# Molecular recognition of a bacterial exonuclease domain by a minibinder

The target is an exonuclease domain-containing protein from Alphaproteobacteria, and the sequence shown may represent just one of its domains.

Target sequence: MNQRMWAVDVEGNGGSPPEIVELAIVEMSGLALTGRHRHWRFRPKGGITPMVSRIHGIWERDVADAPEIEDVADDVLEWLEDAPIVGHNVRVELETIGRAIPDWTPVAAYDTLRVTRRLLPGEAKHGLEYLGTALGLADAARAATGGASHSAPYDAALSAILLDHLLSPLTEAERREVLDDADILRARQGSLL

The starting minibinder, 63 residues long: MFPFDFDDFSDEELEELAEEILDARDRGGIEEAVRRIMKRLGFDEEDAEAFVYNFLFYAKKHF

Backbone model:
């Protein structure tokens, strides 16, 4: 599997529905990180609630001079065009990016949470931070982006590294089957309606 | 606006909420998750919507 994929992670502003405050994209070639990655912070129209600021560390003052996502949408689209996205509970990214950039037409969305539930059914938890620690992947994720732990670049890289870790032992046929099951555009279309 | 803070819940409560919200979303979308949170936590619809939307960001990292 040589296809380009985009590992993604977003942080939201606490709105209902949320606006994007931070977006990270890490390039994959097949399951391998290429070393290319991109990161944006955005100023949300609705501000940022204190509750989510305590979780992700981004306050309104930190993004006061950041662009609104609509102003840089074409740049973001260049980093999302013509390839699947990968992420942990990736419906969050699919919905928040899709609301912000309606012209985006995602090819597929592979949910690493679904992958972990399929391949690690005996694990006590399937959260990204838990599995990163339990499987010993945190150092690789930190090295891949140079980013702080629990940041969007780190989490995007960790999702990619987690996918590689879980799928690398499988045959190509098995990898395809797992990815098809993990594609929330394919598997979950009816549940959204 | 938000009557909740995730730090006000035990880890066990957050795990149970994560399972319930993800199951509800898979079965009936955001509306079903909101309905279940209204019942479980006693929130009105607006507060339950805010809870559900923002909990999903939290849950993906922790559960």
């Amino acid at each position: 599997m040589n296809q380009r994929m985009w590992a993604v992670d977003v942080e939201g502003n606490g709105g209902s529905p949320p606006e994007i405050v931070e977006l990270a994209i890490v390039e994959m070639s097949g399951l391998a990180l290429t070393g290319r990655h991109r990161h944006w912070r955005f100023r949300p129209k609705g501000g940022i609630t204190p509750m989510v600021s305590r979780i992700h560390g981004i306050w309104e003052r930190d993004v006061a001079d950041a662009p609104e996502i609509e102003d840089v949408a074409d740049d973001v689209l260049e980093w999302l065009e013509d390839a699947p996205i990968v992420g942990h509970n990736v419906r969050v990214e699919l919905e928040t990016i899709g609301r912000a950039i309606p012209d985006w037409t995602p090819v597929a969305a592979y949910d690493t949470l679904r992958v972990t539930r399929r391949l690690l059914p005996g694990e006590a938890k399937h959260g990204l931070e838990y599995l990163g620690t339990a499987l010993g992947l945190a150092d690789a994720a930190r090295a891949a982006t140079g980013g702080a732990s629990h940041s969007a670049p780190y989490d995007a890289a960790l999702s990619a590294i987690l996918l590689d870790h879980l799928l690398s032992p499988l045959t190509e046929a098995e990898r395809r089957e797992v990815l098809d099951d993990a594609d929330i555009l394919r598997a979950r279309q009816g549940s959204l309606l | 606006m938000f009557p909740f803070d995730f730090d006000d819940f035990s880890d066990e409560e957050l795990e149970e909420l994560a399972e319930e919200i993800l199951d509800a979303r898979d079965r009936g979308g955001i509306e079903e998750a909101v309905r279940r949170i209204m019942k479980r936590l006693g929130f009105d619809e607006e507060d339950a919507e805010a809870f559900v939307y923002n909990f999903l960001f939290y849950a993906k990292k922790h559960f």

The target's site includes acidic residues (Asp9, Glu11, Glu93, Asp155), a loop running from Gly14 to Pro18, nonpolar side chains (Met51, Ile55, Val92) and basic ones (Arg91, Arg114, Arg117, Lys125).

All structures and binding outcomes here are predicted, not measured. Each step mutates the working design, the best binder so far. Mutated residues belong to the binder, and the partners they touch belong to the target.

## 1. G29Q and N54Y

Gly29, in a loop, grazes target Ser191, while Asn54 in helix 3 rests against Gly14 and hydrogen-bonds to its backbone. The double mutant is expected to be a much weaker binder and is set aside. No reliable binding mode emerges. Tyrosine may be too bulky beside the target loop, although losing a flexible glycine could also matter.

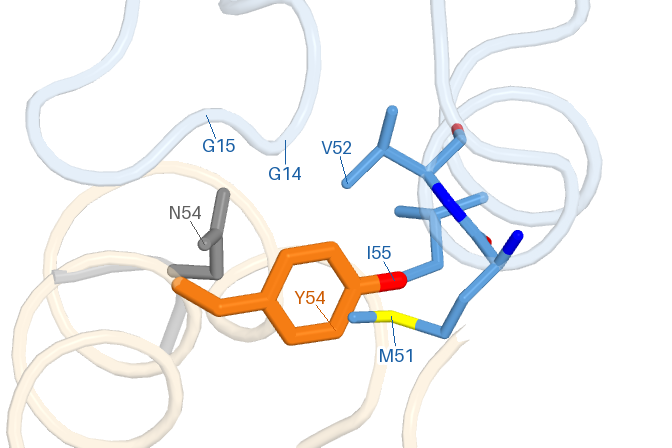
N54Y laid onto the earlier pose, with the old side chain gray, the new one orange, and target Gly14, Gly15, Met51 and Ile55 blue. Each close-up shows one of several predicted models, with close polar atoms joined by dashes; the text counts only contacts that most of the models share.

## 2. L22F and F63M

Leu22 in helix 1 lightly touches target Asn89, Leu113 and Arg117, and the terminal Phe63 forms backbone hydrogen bonds with His126 and Gly127. The mutations are predicted to be harmless but bring no gain, so neither is kept. Phe22 only brushes Asn89, and binder Lys61 loses its salt bridge to Asp9. Met63 retains the His126 bond, plausibly because backbone pairing depends little on the side chain.

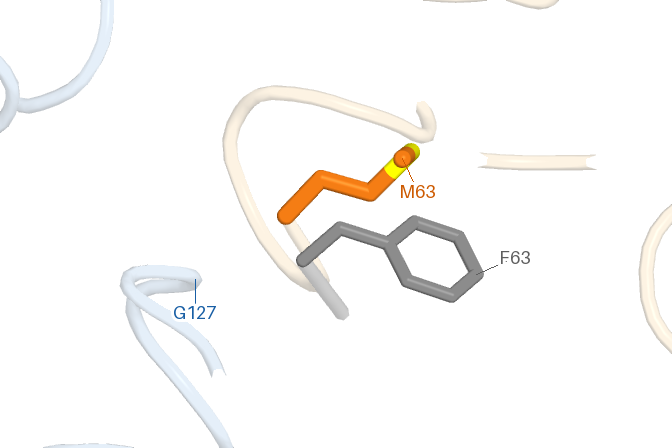
F63M beside target Gly127.

## 3. M1E and R25Y

Met1 has no steady partner. Arg25 in helix 1 hydrogen-bonds to target Asn89 but lies against the similarly charged Arg91. This variant outperforms in silico and becomes the working design.

Tyr25 packs against Arg91 and Glu95 and hydrogen-bonds to the latter, while Glu1 stays free. Binder Asp26 gains a salt bridge to Arg114, and binder Glu49 a hydrogen bond to Ser16. Relief of charge repulsion is a likely contributor, though the mutations are not tested separately.

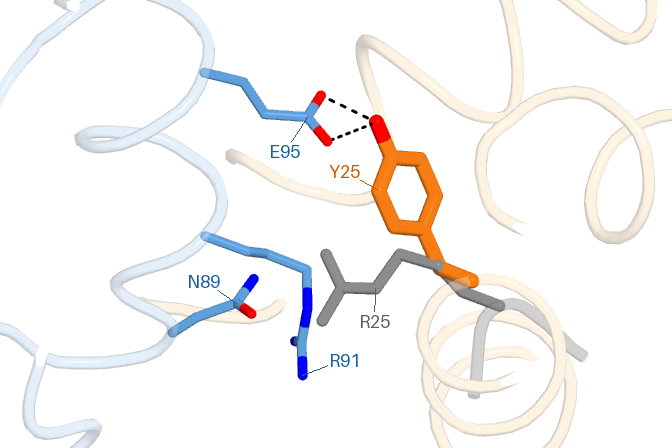
R25Y with target Asn89, Arg91 and Glu95.

## 4. F4I

Phe4, in the N-terminal loop, leans on target Met51. Predicted binding is essentially unchanged, and phenylalanine stays. The smaller Ile4 hardly reaches Met51, suggesting that close packing here contributes little.

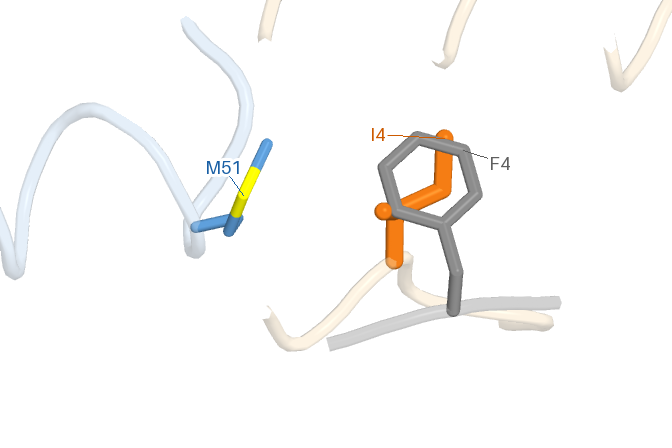
F4I next to target Met51.

## 5. E49R, N54D and L56A

In helix 3, Glu49 hydrogen-bonds to target Ser16, Asn54 to the Gly14 backbone, and the backbone of Leu56 to Asn89. Together the mutations are predicted to destabilize the complex and are dropped.

All these bonds disappear, although Asp54 still touches Met51. Aspartate lacks asparagine's side-chain hydrogen-bond donor, which may explain part of the loss.

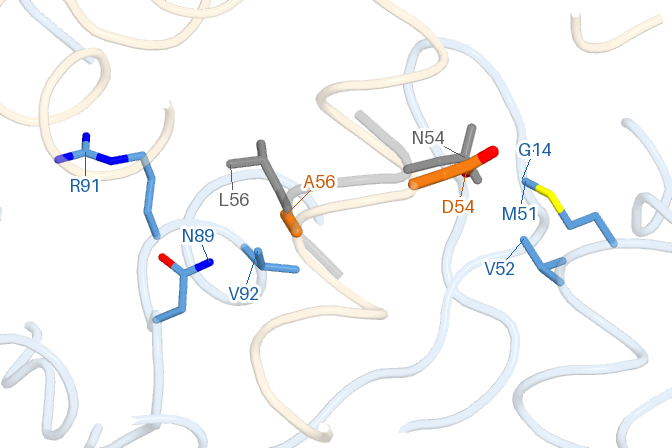
N54D and L56A among target Gly14, Met51, Asn89 and Val92.

## 6. F57M

Phe57 in helix 3 occupies a pocket lined by target Val10, Glu11, Gly12, Pro18 and Val92. Methionine performs about equally in silico and is not adopted. It keeps the contacts with Gly12, Pro18 and Val92, so a flexible nonpolar chain apparently can stand in for the ring.

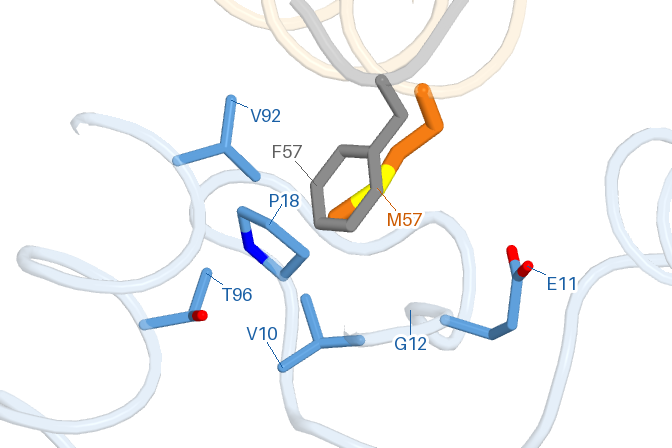
F57M with target Val10, Glu11, Gly12, Pro18 and Val92.

## 7. Y25N, K60R and F63M

Tyr25 contacts target Arg91 and Glu95, Lys60 in helix 3 forms salt bridges with Asp9 and Glu93, and Phe63 pairs with the His126 backbone. The combination is predicted to be neutral, leaving the working design unchanged.

Arg60 preserves the salt bridges and hydrogen-bonds to the backbones of Val10 and His88, while Met63 keeps its backbone bond. Asn25 only skims Arg91. Either cation seems to suit position 60, though gains and losses could be cancelling.

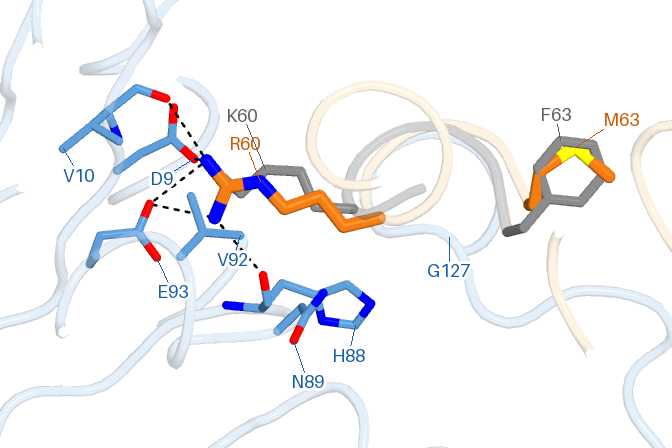
K60R and F63M with target Asp9, His88, Glu93 and Gly127.

## 8. Y53P, L56N and K61I

In helix 3, Tyr53 covers target Ser16, Pro17 and Pro18, the Leu56 backbone bonds to Asn89, and Lys61 forms salt bridges with Glu11 and Asp155. The triple mutant is expected to be a stronger binder and is carried forward.

Pro53 touches only Pro18, and Asn56 makes glancing contacts. Ile61 gives up the salt bridges but packs against Leu128 and Glu129, keeping its backbone bonds to them. Elsewhere, binder Asp5 pairs with Arg54 and binder Phe6 meets Ile55, while binder Tyr25 leaves Glu95. These mixed changes do not clearly explain the gain.

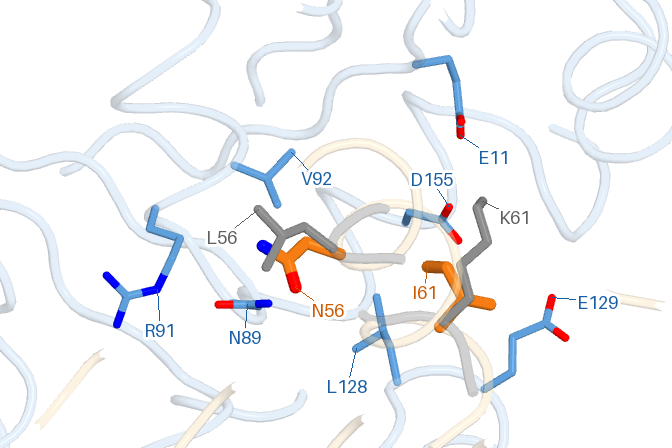
K61I and L56N with target Glu11, Asn89, Leu128, Glu129 and Asp155.

## 9. A50S, Y58H and F63A

In helix 3, Ala50 grazes target Ser16 and Tyr58 rests on Ile55, while Phe63 bonds to the backbones of His126 and Gly127. The variant underperforms badly in silico and is discarded. It cannot be placed on the target with confidence. Replacing two large aromatic side chains may remove useful packing, but no single cause is identifiable.

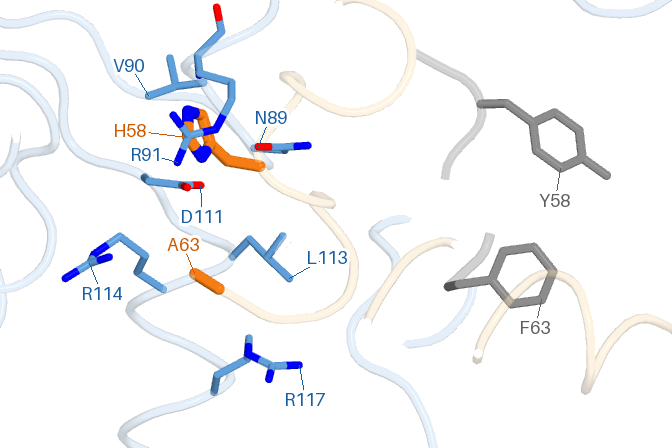
F63A and Y58H laid onto the earlier pose, with target Asn89, Arg91, Leu113, Arg114 and Arg117.

## 10. E19H, Y25F and N54F

Glu19 in helix 1 forms a salt bridge with target Arg117, Tyr25 lies against Arg91, and Asn54 touches Gly14 and bonds to the Gly15 backbone. These mutations are predicted to be very harmful and are not kept. The binding geometry becomes uncertain. As in step 1, a ring at position 54 may crowd the target loop, though removing the charge at position 19 could contribute.

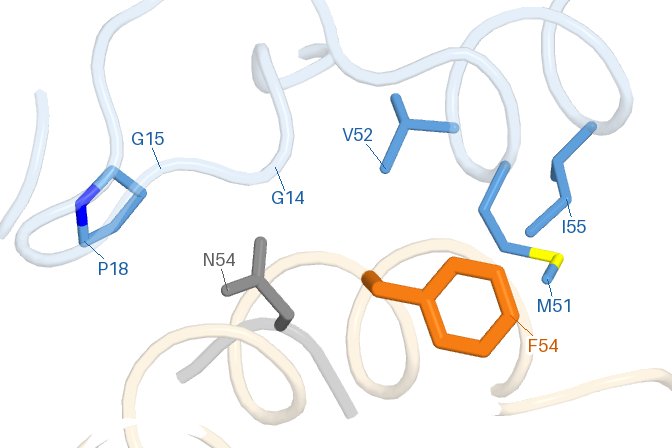
N54F near target Gly14, Gly15, Pro18 and Met51.

## 11. P53F and H62G

Pro53 sits against target Pro18, and His62, at the end of helix 3, brushes Lys125, Gly127 and Glu129. Much weaker binding is predicted, so the working design stands. There is no dependable model of the new contacts. Glycine might loosen the helix end, but its effect cannot be separated from that of Phe53.

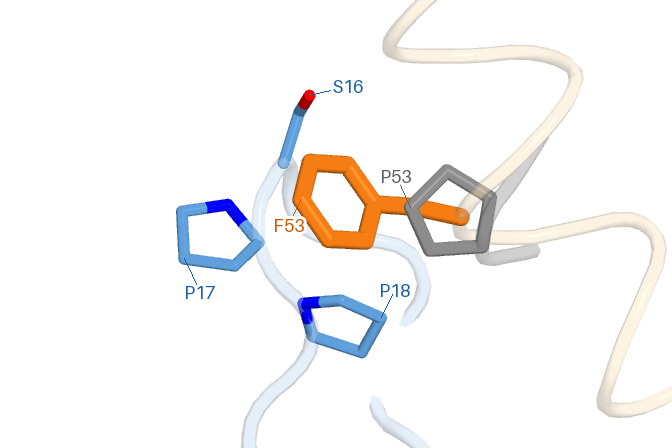
P53F beside target Ser16, Pro17 and Pro18.

## 12. P53Y

This mutation returns the starting residue to a position where proline contacts only target Pro18. It is predicted to stabilize the complex and joins the working design.

Tyr53 again spans Ser16, Pro17 and Pro18. Binder Asn54 regains its bond to Gly14, and binder Phe2 reaches Thr49. Aromatic rings stack well against prolines, a likely reason for the gain. Step 8 may therefore have succeeded despite its proline.

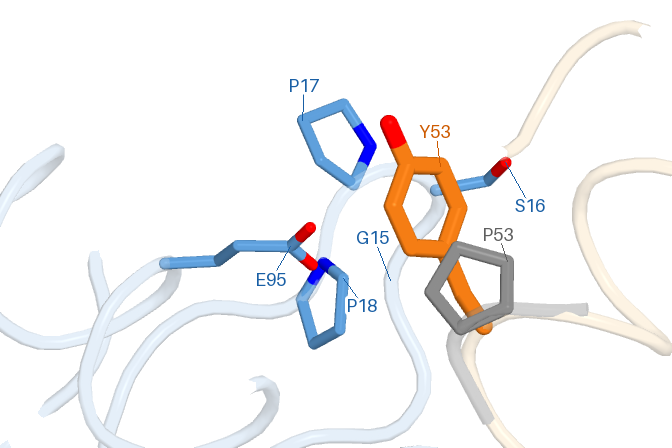
P53Y along target Gly15, Ser16, Pro17 and Pro18.

## 13. F57Y

Phe57 now contacts target Val10, Glu11, Gly12, Pro18, Val92 and Thr96. Adding a hydroxyl is predicted to destabilize the complex severely, and phenylalanine is retained. Tyr57 packs only against Glu11. The pocket probably cannot accommodate the longer, polar tip or repay the cost of taking it out of water.

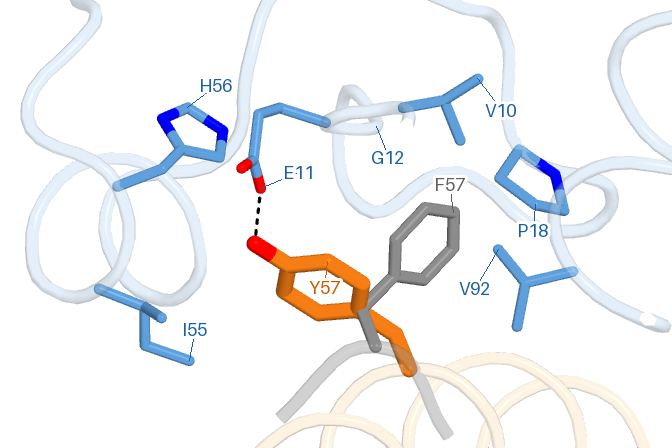
F57Y amid target Val10, Glu11, Gly12, Pro18 and Val92.

## 14. F6L, E19Y and Y53I

Loop residue Phe6 rests on target Met51 and Ile55, Glu19 pairs with Arg117, and Tyr53 covers Ser16 through Pro18. In silico, the variant underperforms by a wide margin and is rejected.

Leu6 keeps only Met51, Tyr19 finds no lasting partner, and Ile53 reaches only Pro18. Reduced coverage of the target loop would fit step 12, but any of these losses may count.

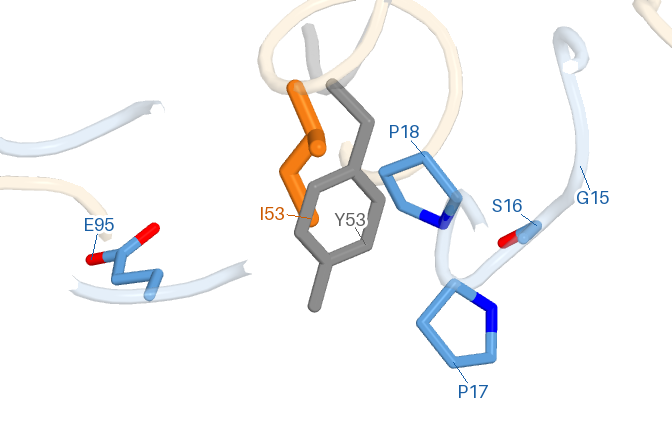
Y53I facing target Ser16, Pro17 and Pro18.

## 15. F57N

An amide replaces the ring lodged among target Val10, Pro18, Val92 and their neighbors. The mutant is expected to be a far weaker binder and is dropped. Asn57 makes only faint contact with Val10, Glu11, Gly12 and Ile55. Taken with the methionine and tyrosine variants, this suggests that the pocket needs nonpolar bulk without a polar end.

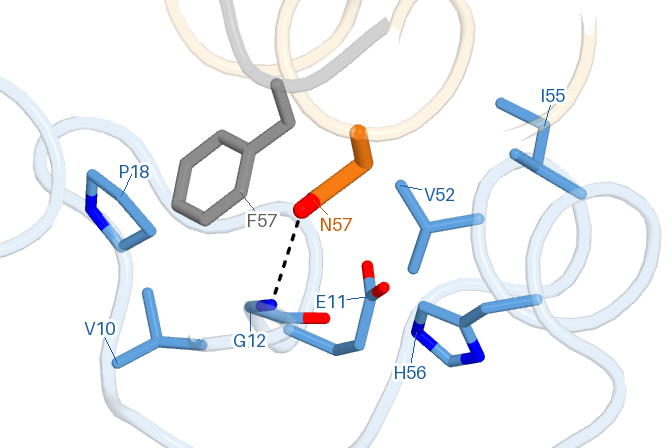
F57N with target Val10, Glu11, Gly12 and Ile55.

## 16. E15S, E49R and I61K

Glu15 in helix 1 forms a salt bridge with target Lys125, and Glu49 grazes Ser16. Ile61 packs against Leu128 and makes backbone bonds with it and Glu129. The set is predicted to be helpful and is adopted.

Lys61 keeps the backbone bonds and forms salt bridges with Asp9, Glu11 and Asp155. Ser15 has no steady contact, but binder Asp11 takes over Lys125, and Arg49 remains peripheral. Charge complementarity at position 61 is a plausible explanation, yet it is not isolated, and the opposite mutation accompanied a gain in step 8.

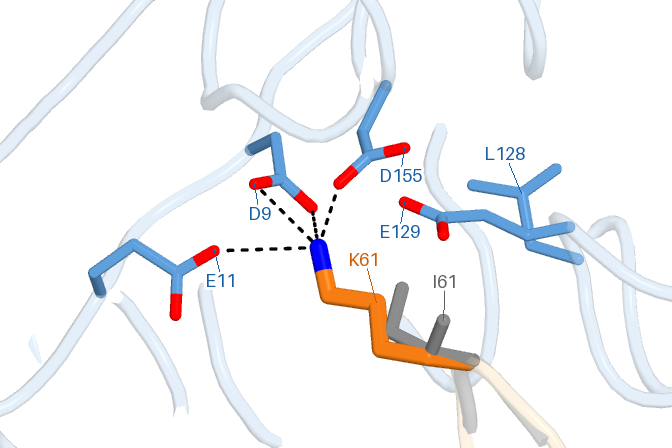
I61K with target Asp9, Glu11, Leu128, Glu129 and Asp155.

## What the target wants from a binder

Step 16 yields the best design overall, expected to be a much stronger binder than the start, with a confidently modelled interface. Its net mutations are M1E, E15S, R25Y, E49R and L56N.

Final sequence: EFPFDFDDFSDEELSELAEEILDAYDRGGIEEAVRRIMKRLGFDEEDARAFVYNFNFYAKKHF

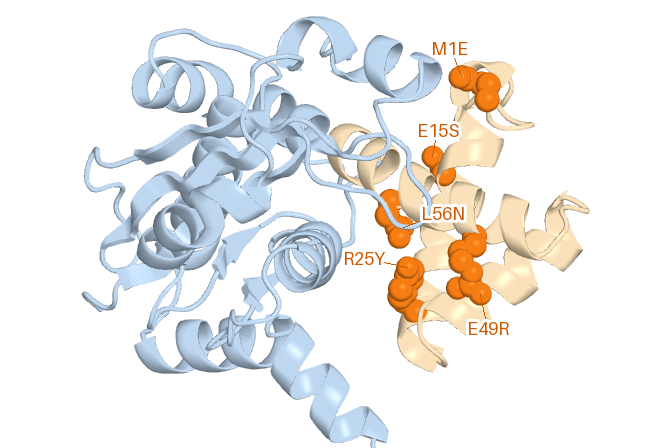
The final complex, with the target pale blue, the binder pale orange, and side chains that differ from the start as orange spheres.

The predictions favor an interface carried by the binder's helix 3. Position 57 needs a sizeable nonpolar side chain, phenylalanine or methionine, and position 53 favors tyrosine across the target's prolines. Asparagine at 54 hydrogen-bonds to the neighboring target glycines. Lysine or arginine at 60 meets the acidic cluster, as does lysine at 61, where isoleucine is also accommodated. The binder's C-terminal backbone pairs with the target stretch from His126 to Glu129.

Around this core, the favored design sets N-terminal phenylalanines against target Met51 and acidic helix 1 residues opposite target Arg114, Arg117 and Lys125, with an uncharged residue facing target Arg91.

The predictions argue most clearly against tyrosine or asparagine at 57. On the less direct evidence of combined mutations, they also discourage replacing binder Asn54 with an aromatic residue or aspartate, or giving up the salt bridge of binder Glu19.